A binder to this site on the YlbF family regulator from Oscillospiraceae faces a mixed chemical problem. The helices expose aromatic and aliphatic side chains among charged and amide groups, so the binder must cover oily surface without leaving polar neighbors stranded. The binder here is a nanobody, with both chains numbered sequentially rather than by an antibody scheme.

Target: MADLMEMAKQLGKELQKDERYLAFQKATLDNDNDTELQTLIADFNQKRLDLSNAEDSGEEDTDRLAALNDSVQETYSKIMSRQSMIDYQAARARFEQLLDGINRVIAMSAAGQDPDSYDPNAIAGGCSGNCSGCAGCC

Starting nanobody: DVQLVESGGGLVQPGGSLRLSCAASESIFSLNSMAWYRQGPGEQRELVAVISVFGKTTYADSVKGRFTISRDNAKNMVYLLMSNLRPEDTAVYYCNRRFGIPWGQGTQVTVSS

This is the structural model for those sequences.
């Protein structure tokens, strides 16, 4: 009988060799080193704070509130359109999918189900669960 | 449901040290770069430090060599070790994932003799 902790450590080592892990690692580095993206993110965070503070203080100037909101949306669009952000999100999603699959097999086994019955193509109630906007969650 | 809880702030003398902690929910922390920000009285919020998912760190020029960001992935925790503190470090400190929208309440750091 194999030692469960030794098997878990071996799984961890194999995860670090997987092309999805390596791609996410590279995309994270590229994203972190994109100084223009980091500037946009900082600007976005500040504009969100400015909007939140105006709303909390009961700002009555509706033109100013609309301008703040427009500025937030504009900066968000710039962030999401940068290639390093696009690559980061795609790589993160692929690696997340791998982790979700592994965790689901473990959870099934812990619940007394057959781990060989795992179907990677089955959606475990995700798109139809508590997330009515499945496109928004995916 | 989604929580960010900053702690560890306080009053400290110039030259002193503090260690800030941030407890984040799994949805905020998992597979995300994490950051510390600060906002001084009447100032705009500024980025202080970032730590990537894989542990690479970057720092604002004003804190390089004095502050150290770290993360504990098993506990969903982010830390900021602040050394050689100066009065200009006085601020409310916030943590978040790098592209995070909701903010926590922050933790106050006051550096004064």
């Amino acid at each position: 009988m194999a030692d469960l902790m030794e098997m878990a450590k071996q799984l961890g080592k194999e995860l670090q060799k997987d092309e999805r892990y390596l791609a996410f690692q590279k995309a994270t580095l590229d994203n972190d080193n994109d100084t223009e993206l980091q500037t946009l993110i900082a600007d976005f965070n500040q504009k969100r704070l400015d909007l939140s503070n105006a709303e909390d203080s009961g700002e009555e100037d509706t033109d100013r509130l609309a301008a703040l909101n427009d500025s937030v949306q504009e900066t968000y669009s710039k962030i999401m359109s940068r290639q390093s952000m696009i690559d980061y999100q795609a790589a993160r999603a692929r690696f997340e999918q791998l982790l979700d699959g592994i965790n689901r097999v473990i959870a099934m086994s812990a619940a007394g189900q057959d781990p060989d019955s795992y179907d990677p193509n089955a959606i475990a109630g995700g798109c139809s669960g508590n997330c009515s906007g499945c496109a928004g969650c995916c | 449901d989604v929580q960010l809880v900053e702690s560890g702030g306080g009053l400290v003398q110039p030259g002193g040290s503090l260690r800030l902690s941030c407890a984040a929910s799994e949805s905020i922390f998992s597979l995300n770069s994490m950051a510390w920000y600060r906002q001084g009285p009447g100032e705009q919020r500024e980025l202080v430090a970032v730590i990537s998912v894989f542990g690479k760190t970057t720092y604002a020029d004003s804190v390089k060599g004095r502050f150290t960001i770290s993360r504990d992935n098993a506990k969903n925790m982010v830390y900021l070790l602040m050394s050689n503190l100066r009065p200009e470090d006085t601020a409310v400190y916030y943590c978040n994932r790098r592209f995070g929208i909701p903010w926590g309440q922050g933790t106050q750091v006051t550096v004064s003799s």

All structures are computed, and every reported change in binding comes from a prediction model's rating of the interface, not from measurement. Each candidate makes changes to the reference, the best design so far, and changes always name nanobody residues.

## Candidate 1

N32D, F54V, K56I and R98T alter all three binding loops. N32 hydrogen-bonds to target R92, and F54 lies against target Y21, F24, Q25 and T28. K56 meets target L29 and N33, while R98 forms a salt bridge with target D32.

Once these changes are made, the nanobody is predicted to grip more loosely than the reference. No reliable pose emerges, though giving up a broad ring and a salt bridge together is a plausible cost.

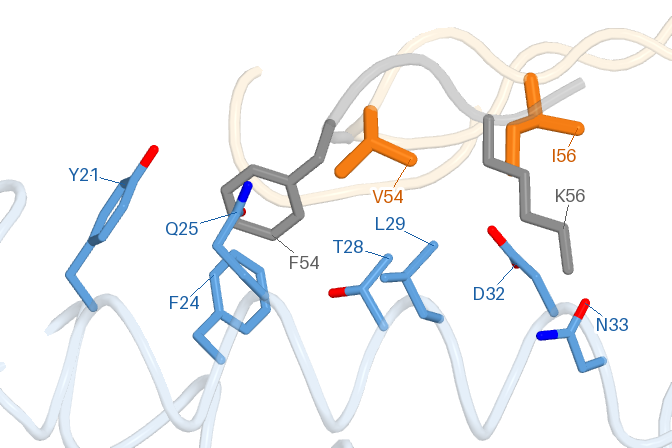
F54V and K56I near target Y21, F24, Q25, T28, L29 and N33, with old side chains gray, new ones orange and target residues blue. Only one of the repeated predictions is pictured each time, with dashes for its possible hydrogen bonds; a bond that most other predictions lack is treated as absent in the text.

## Candidate 2

L31K, S52K and R98L come next. L31 nestles among target F24, F95, E96 and L99, S52 skims target T28 and D32, and R98 pairs with that same aspartate.

Against the reference, this variant loses on predicted affinity. Its placement is uncertain, but lysine's charge probably suits the largely oily surroundings of position 31 poorly.

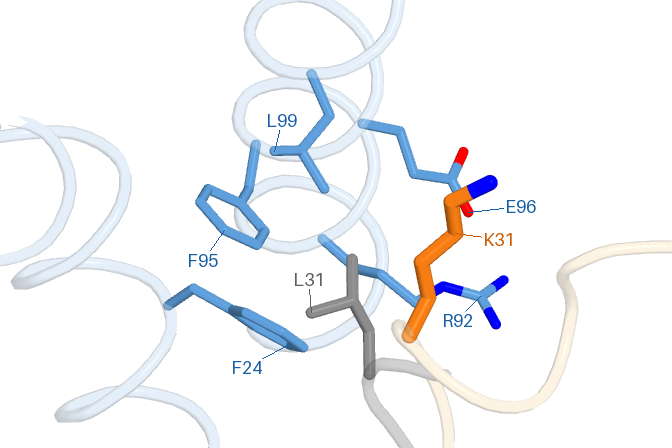
L31K beside target F24, R92, F95, E96 and L99.

## Candidate 3

F54Y and K56R modify the CDR2 contacts around target F24 and L29. In CDR3, R98F replaces the partner of target D32, and F99I replaces a ring resting on target I41, F44, Y76, I79, M80 and M85.

Should these be adopted, the target is expected to be held more weakly. With no dependable pose, the loss cannot be traced to any one change.

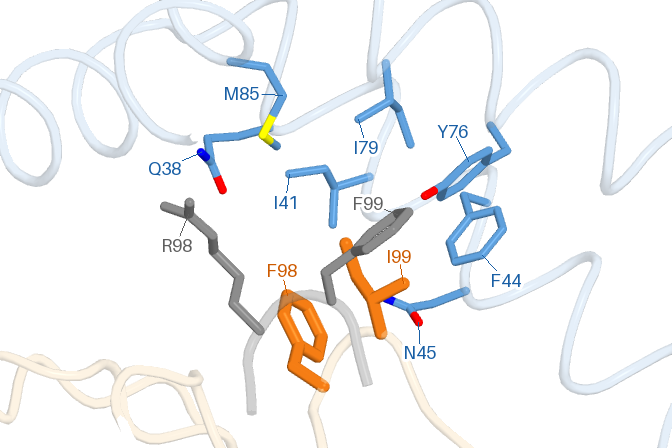
F99I and R98F near target Q38, I41, F44, Y76, I79 and M85.

## Candidate 4

This candidate combines L31I, S33A, R98V and G100I. L31 occupies the patch around target F24 and F95, and R98 bridges to target D32. S33 grazes target T28, D32 and Y88, and G100 grazes target N45.

The set seems unfavorable to predicted binding, and the model cannot settle the complex. Three of the new side chains branch close to the backbone, which may constrain the loops.

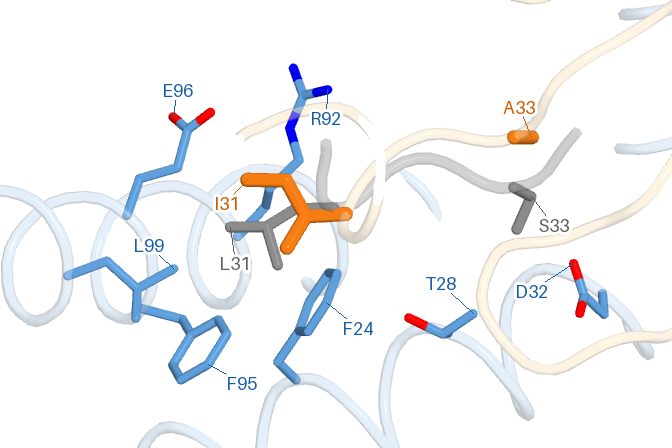
L31I and S33A near target F24, T28, D32, R92 and F95.

## Candidate 5

N32W and I101W introduce large rings where N32 hydrogen-bonds to target R92 and I101 leans on target F44 and R48.

The computed outcome, compared with the reference, is a loss. Tryptophan may be too bulky at either position, although there is no trustworthy pose to check.

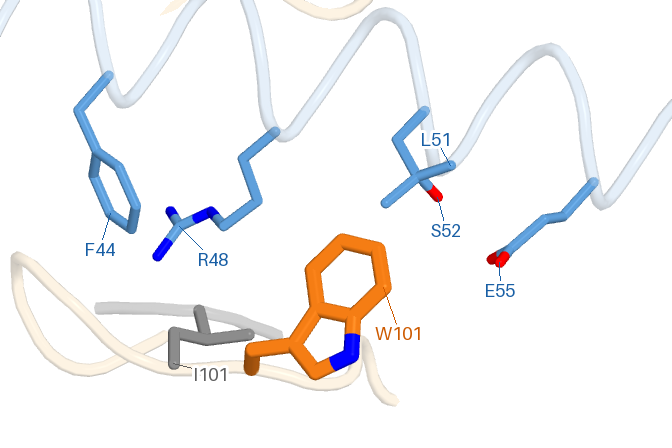
I101W near target F44, R48 and S52.

## Candidate 6

S30Q lengthens a side chain that only brushes target R92. F54K puts a charge in place of the ring covering target Y21, F24, Q25 and T28.

With both made, the modelled grip is far looser than the reference's. The pose is unresolved, but a flexible lysine is probably a poor substitute for a flat ring against this aromatic patch.

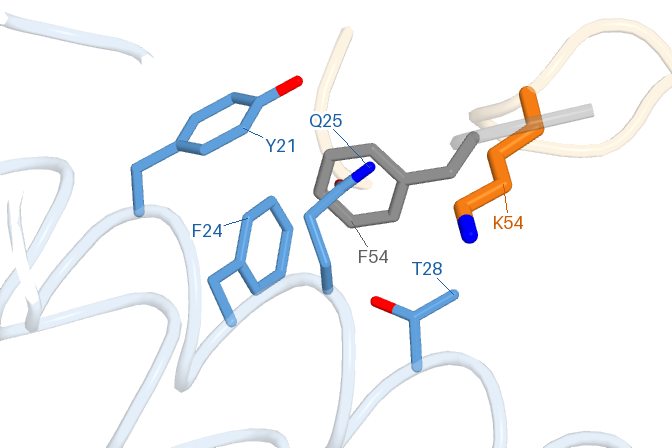
F54K beside target Y21, F24, Q25 and T28.

## Candidate 7

S30D adds an acid near target R92. F54M and I101L exchange one hydrophobic side chain for another, the first at target Y21 and F24, the second at target F44 and R48.

This variant loses heavily on predicted affinity and yields no credible pose. Oiliness alone may not suffice at position 54, though both this candidate and the previous one also alter S30.

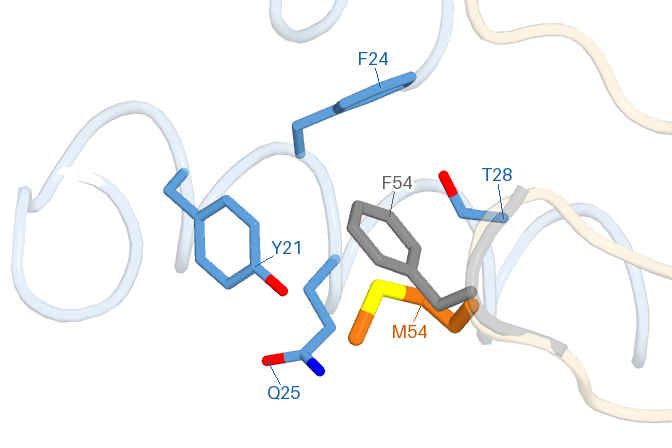
F54M, with the variant laid onto the earlier design's pose, beside target Y21, F24, Q25 and T28.

## Candidate 8

N32R replaces the hydrogen-bond partner of target R92. R98L removes an arginine that bonds to target N31 and D32 and touches target Q38.

Should the pair be adopted, the target is predicted to be held more tightly, so this becomes the reference. R32 forms a salt bridge with target E96 and lies along target R92, the acid perhaps offsetting the like charges. L98 meets target I41, a hydrophobic match, while L31 loses its backbone bond to target R92. R98L also appeared in the weaker candidate 2, so its companions evidently matter.

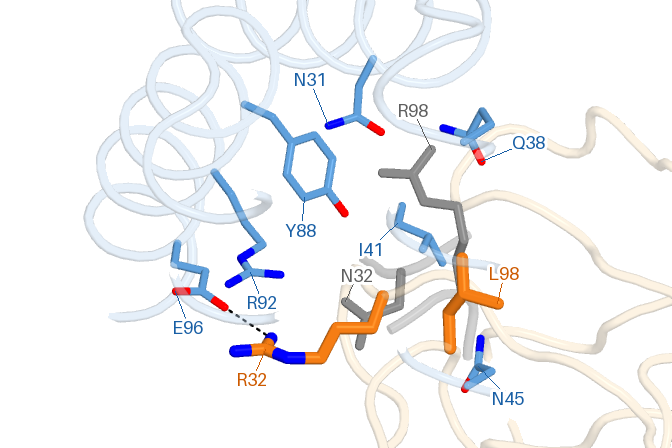
R98L and N32R near target N31, Q38, I41, R92 and E96.

## Candidate 9

F54V shrinks the ring on target Y21, F24, Q25 and T28. I101W enlarges a residue that now only skirts target R48.

In the prediction, the pair seems strongly unfavorable to binding, and no clear pose remains. Valine probably covers too little of the patch, but the tryptophan could also contribute.

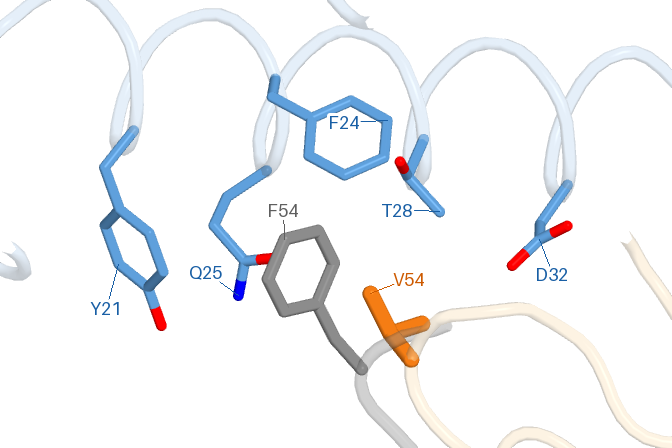
F54V near target Y21, F24, Q25 and T28.

## Candidate 10

The changes are F29L, V53P, K56R and F99L. F29 has no lasting target contact, V53 touches target F24, and K56 rests against target D32. F99 covers target I41, F44, I79 and M85.

The predicted outcome is a gain, and all four carry forward. P53 reaches target T28 as well as F24, and R56 forms a salt bridge with target D32, restoring a pairing that R98 once supplied. L99 keeps target I41, F44 and I79, L29 stays out of contact, and L31 picks up target L99. The added charge pairing and coverage plausibly help, though neither is tested alone.

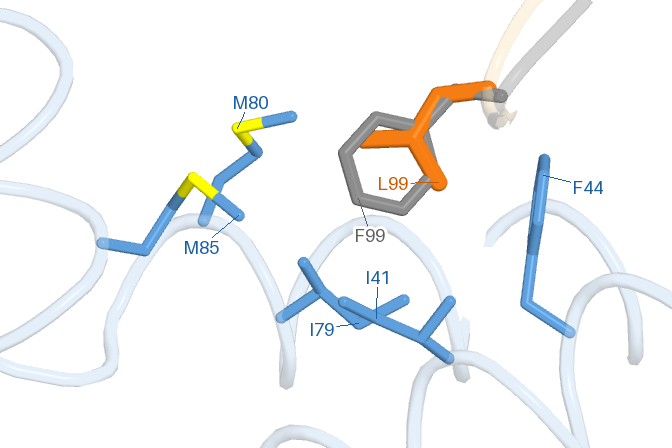
F99L among target I41, F44, I79, M80 and M85.

## Candidate 11

S52G, N96S and P102A alter residues with little direct involvement. S52 grazes target D32, N96 grazes target R48, and P102 makes no consistent contact.

Once they are made, the nanobody is expected to grip more tightly, giving a new reference. S96 and the backbones of I101 and A102 now hydrogen-bond to target R48. Framework Q39 bonds to target N53, G52 has no steady partner, and L31 loses a backbone bond to target Y88. A smaller residue at 96 and removal of the rigid proline may let CDR3 turn its oxygen atoms toward the arginine.

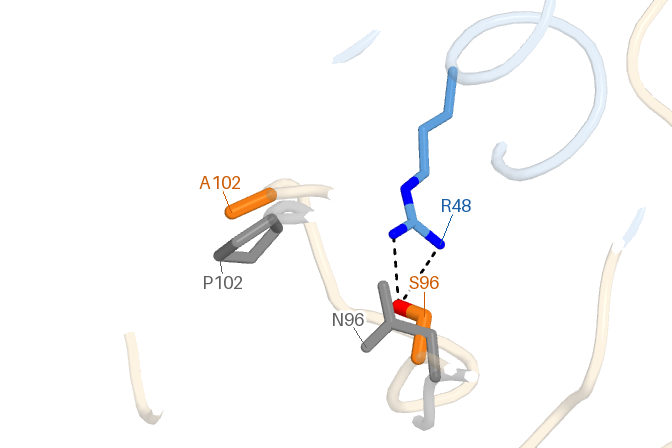
N96S and P102A beside target R48.

## Candidate 12

L31K, P53I and R97W are tried together. L31 contacts target F24, R92, F95 and E96, P53 sits on target F24 and T28, and R97 is marginal to target R48.

Against the reference, the variant loses badly on computed affinity. K31 makes only a backbone bond to target Y88, I53 moves onto that same residue, and W97 stays marginal. R32 loses target R92 and E96, and Q39 loses target N53. Both positions 31 and 53 abandon target F24, a likely source of the damage.

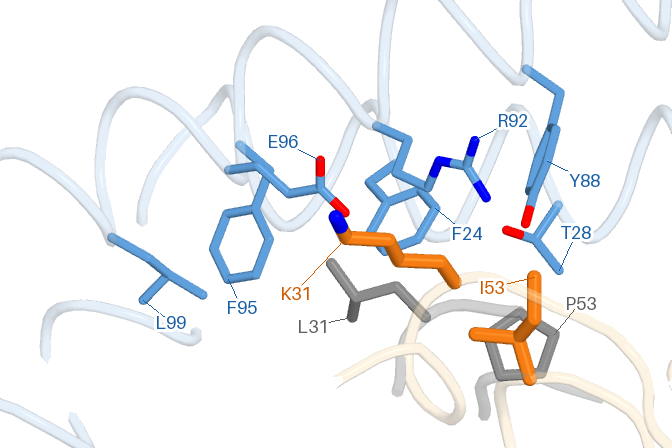
L31K and P53I near target F24, T28, Y88, R92, F95 and E96.

## Candidate 13

P53G and F54A strip back the cover over target Y21, F24, Q25 and T28. R56I removes the charge paired with target D32, and G100Y enlarges a residue whose backbone bonds to target R48.

With these adopted, the modelled hold is much weaker. The pose shifts: G53 and A54 make backbone bonds to target D32, I56 merely touches it, and Y100 keeps the bond to target R48. L31 leaves target F24, R92 and F95. New contacts elsewhere apparently cannot replace the aromatic patch and the salt bridge.

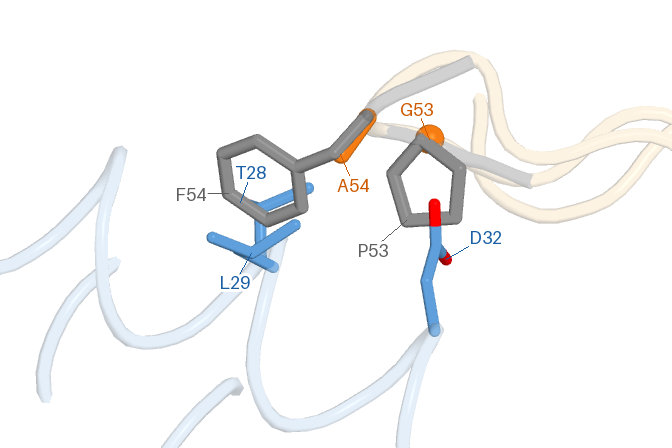
F54A and P53G, with the old binder laid onto the new pose, near target T28, L29 and D32.

## Candidate 14

L31E puts an acid beside target F24, R92, F95 and E96. L98V shortens the contact with target I41, L99W adds bulk at target I41, F44 and I79, and I101V alters a residue bonded through its backbone to target R48.

Together they seem highly unfavorable to predicted binding. No convincing pose results, so charge at 31 and crowding at 99 are only possible explanations.

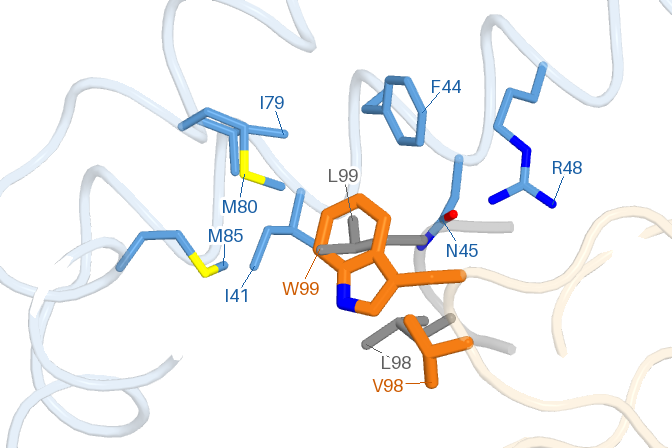
L99W and L98V near target I41, F44, I79, M80 and M85.

## Candidate 15

P53A, L99I and I101L keep all three positions nonpolar. P53 contacts target F24 and T28, L99 contacts target I41, F44 and I79, and I101 offers its backbone to target R48.

The computed outcome is a wash, so the reference stays. A53 retains target F24, I99 meets target I41, Y76, I79 and M85, and L101 trades its hydrogen bond for target F44 and Y76. W103 loses target S52. The hydrophobic cover appears to be redistributed at little cost.

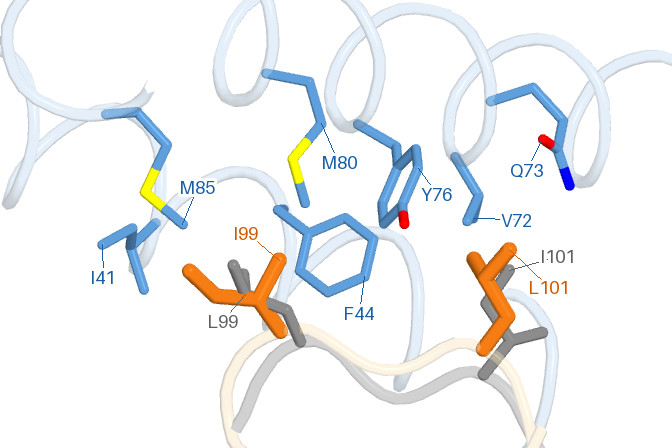
L99I and I101L near target I41, F44, Y76 and M85.

## Candidate 16

S96N, L98R and L99F restore starting residues. S96 hydrogen-bonds to target R48, while the leucines cover target I41, F44 and I79.

Once these are reverted, the predicted grip is looser than the reference's. N96 scarcely reaches target R48, R98 touches target I41 without regaining its salt bridge, and F99 adds target M85. Framework Y37, Q39 and R45 lose hydrogen bonds to target N45, N53 and S52, respectively, suggesting that CDR3 influences how the framework sits.

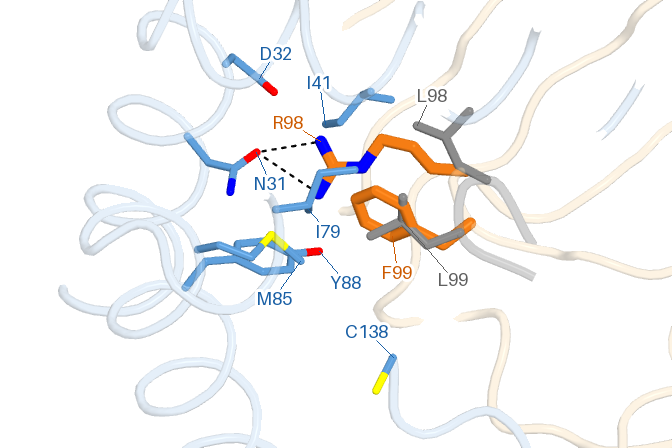
L99F and L98R near target D32, I41, I79 and M85.

## Candidate 17

L31F and P53F place rings where both old residues touch target F24, with L31 also reaching target R92, F95 and E96. I101G removes the side chain from a residue whose backbone bonds to target R48.

The variant ties on predicted affinity and is not kept. F31 adds target L99 and a backbone bond to target Y88, F53 retains target F24, and G101 preserves its bond. These may balance the loss of R32's salt bridge and Q39's hydrogen bond.

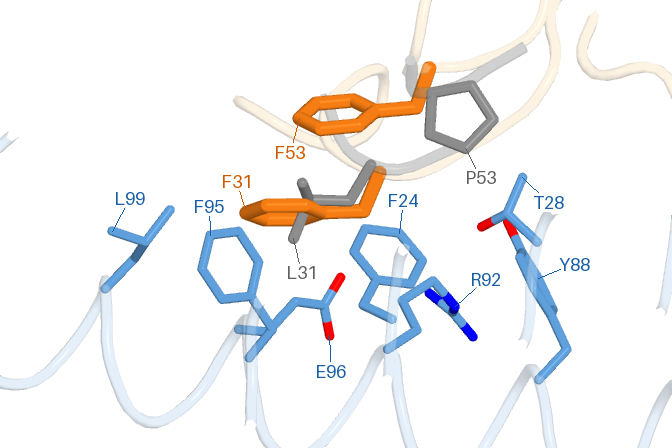
L31F and P53F near target F24, T28, Y88, F95 and L99.

## What the predictions favor

The best design is candidate 11, carrying F29L, N32R, S52G, V53P, K56R, N96S, R98L, F99L and P102A. It is predicted to bind far better than the start, with moderate confidence in its interface.

Final nanobody: DVQLVESGGGLVQPGGSLRLSCAASESILSLRSMAWYRQGPGEQRELVAVIGPFGRTTYADSVKGRFTISRDNAKNMVYLLMSNLRPEDTAVYYCSRLLGIAWGQGTQVTVSS

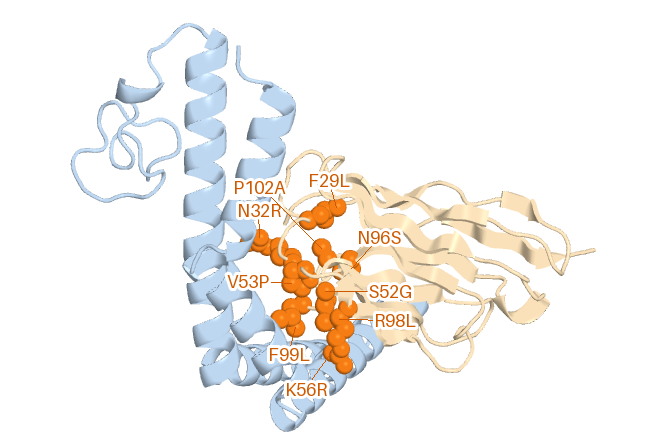
The whole final complex, with the target pale blue, the nanobody pale orange and side chains that differ from the start as orange spheres.

The predictions favor hydrophobic cover on two patches. Around target Y21, F24 and F95, they favor phenylalanine at nanobody position 54, leucine or phenylalanine at 31, and a nonpolar residue at 53 that stays on target F24. Around target I41, F44 and I79, they favor leucines at 98 and 99, with isoleucine tolerated at 99 in one combination.

For the charged surroundings, they favor arginines at 32 and 56, facing target E96 and D32, although that first salt bridge appears replaceable. Target R48 is best met by serine at 96 and the backbone of residues 100 to 102. Framework Y37, Q39, Q44, R45 and W103 supply hydrogen bonds and cover along the target helix from N45 to D56.

The predictions discourage replacing F54, putting a charge at 31, or placing tryptophan at 99 or 101. Every candidate doing so is predicted to bind more weakly, but each carries other changes too, so these remain inferences from combinations.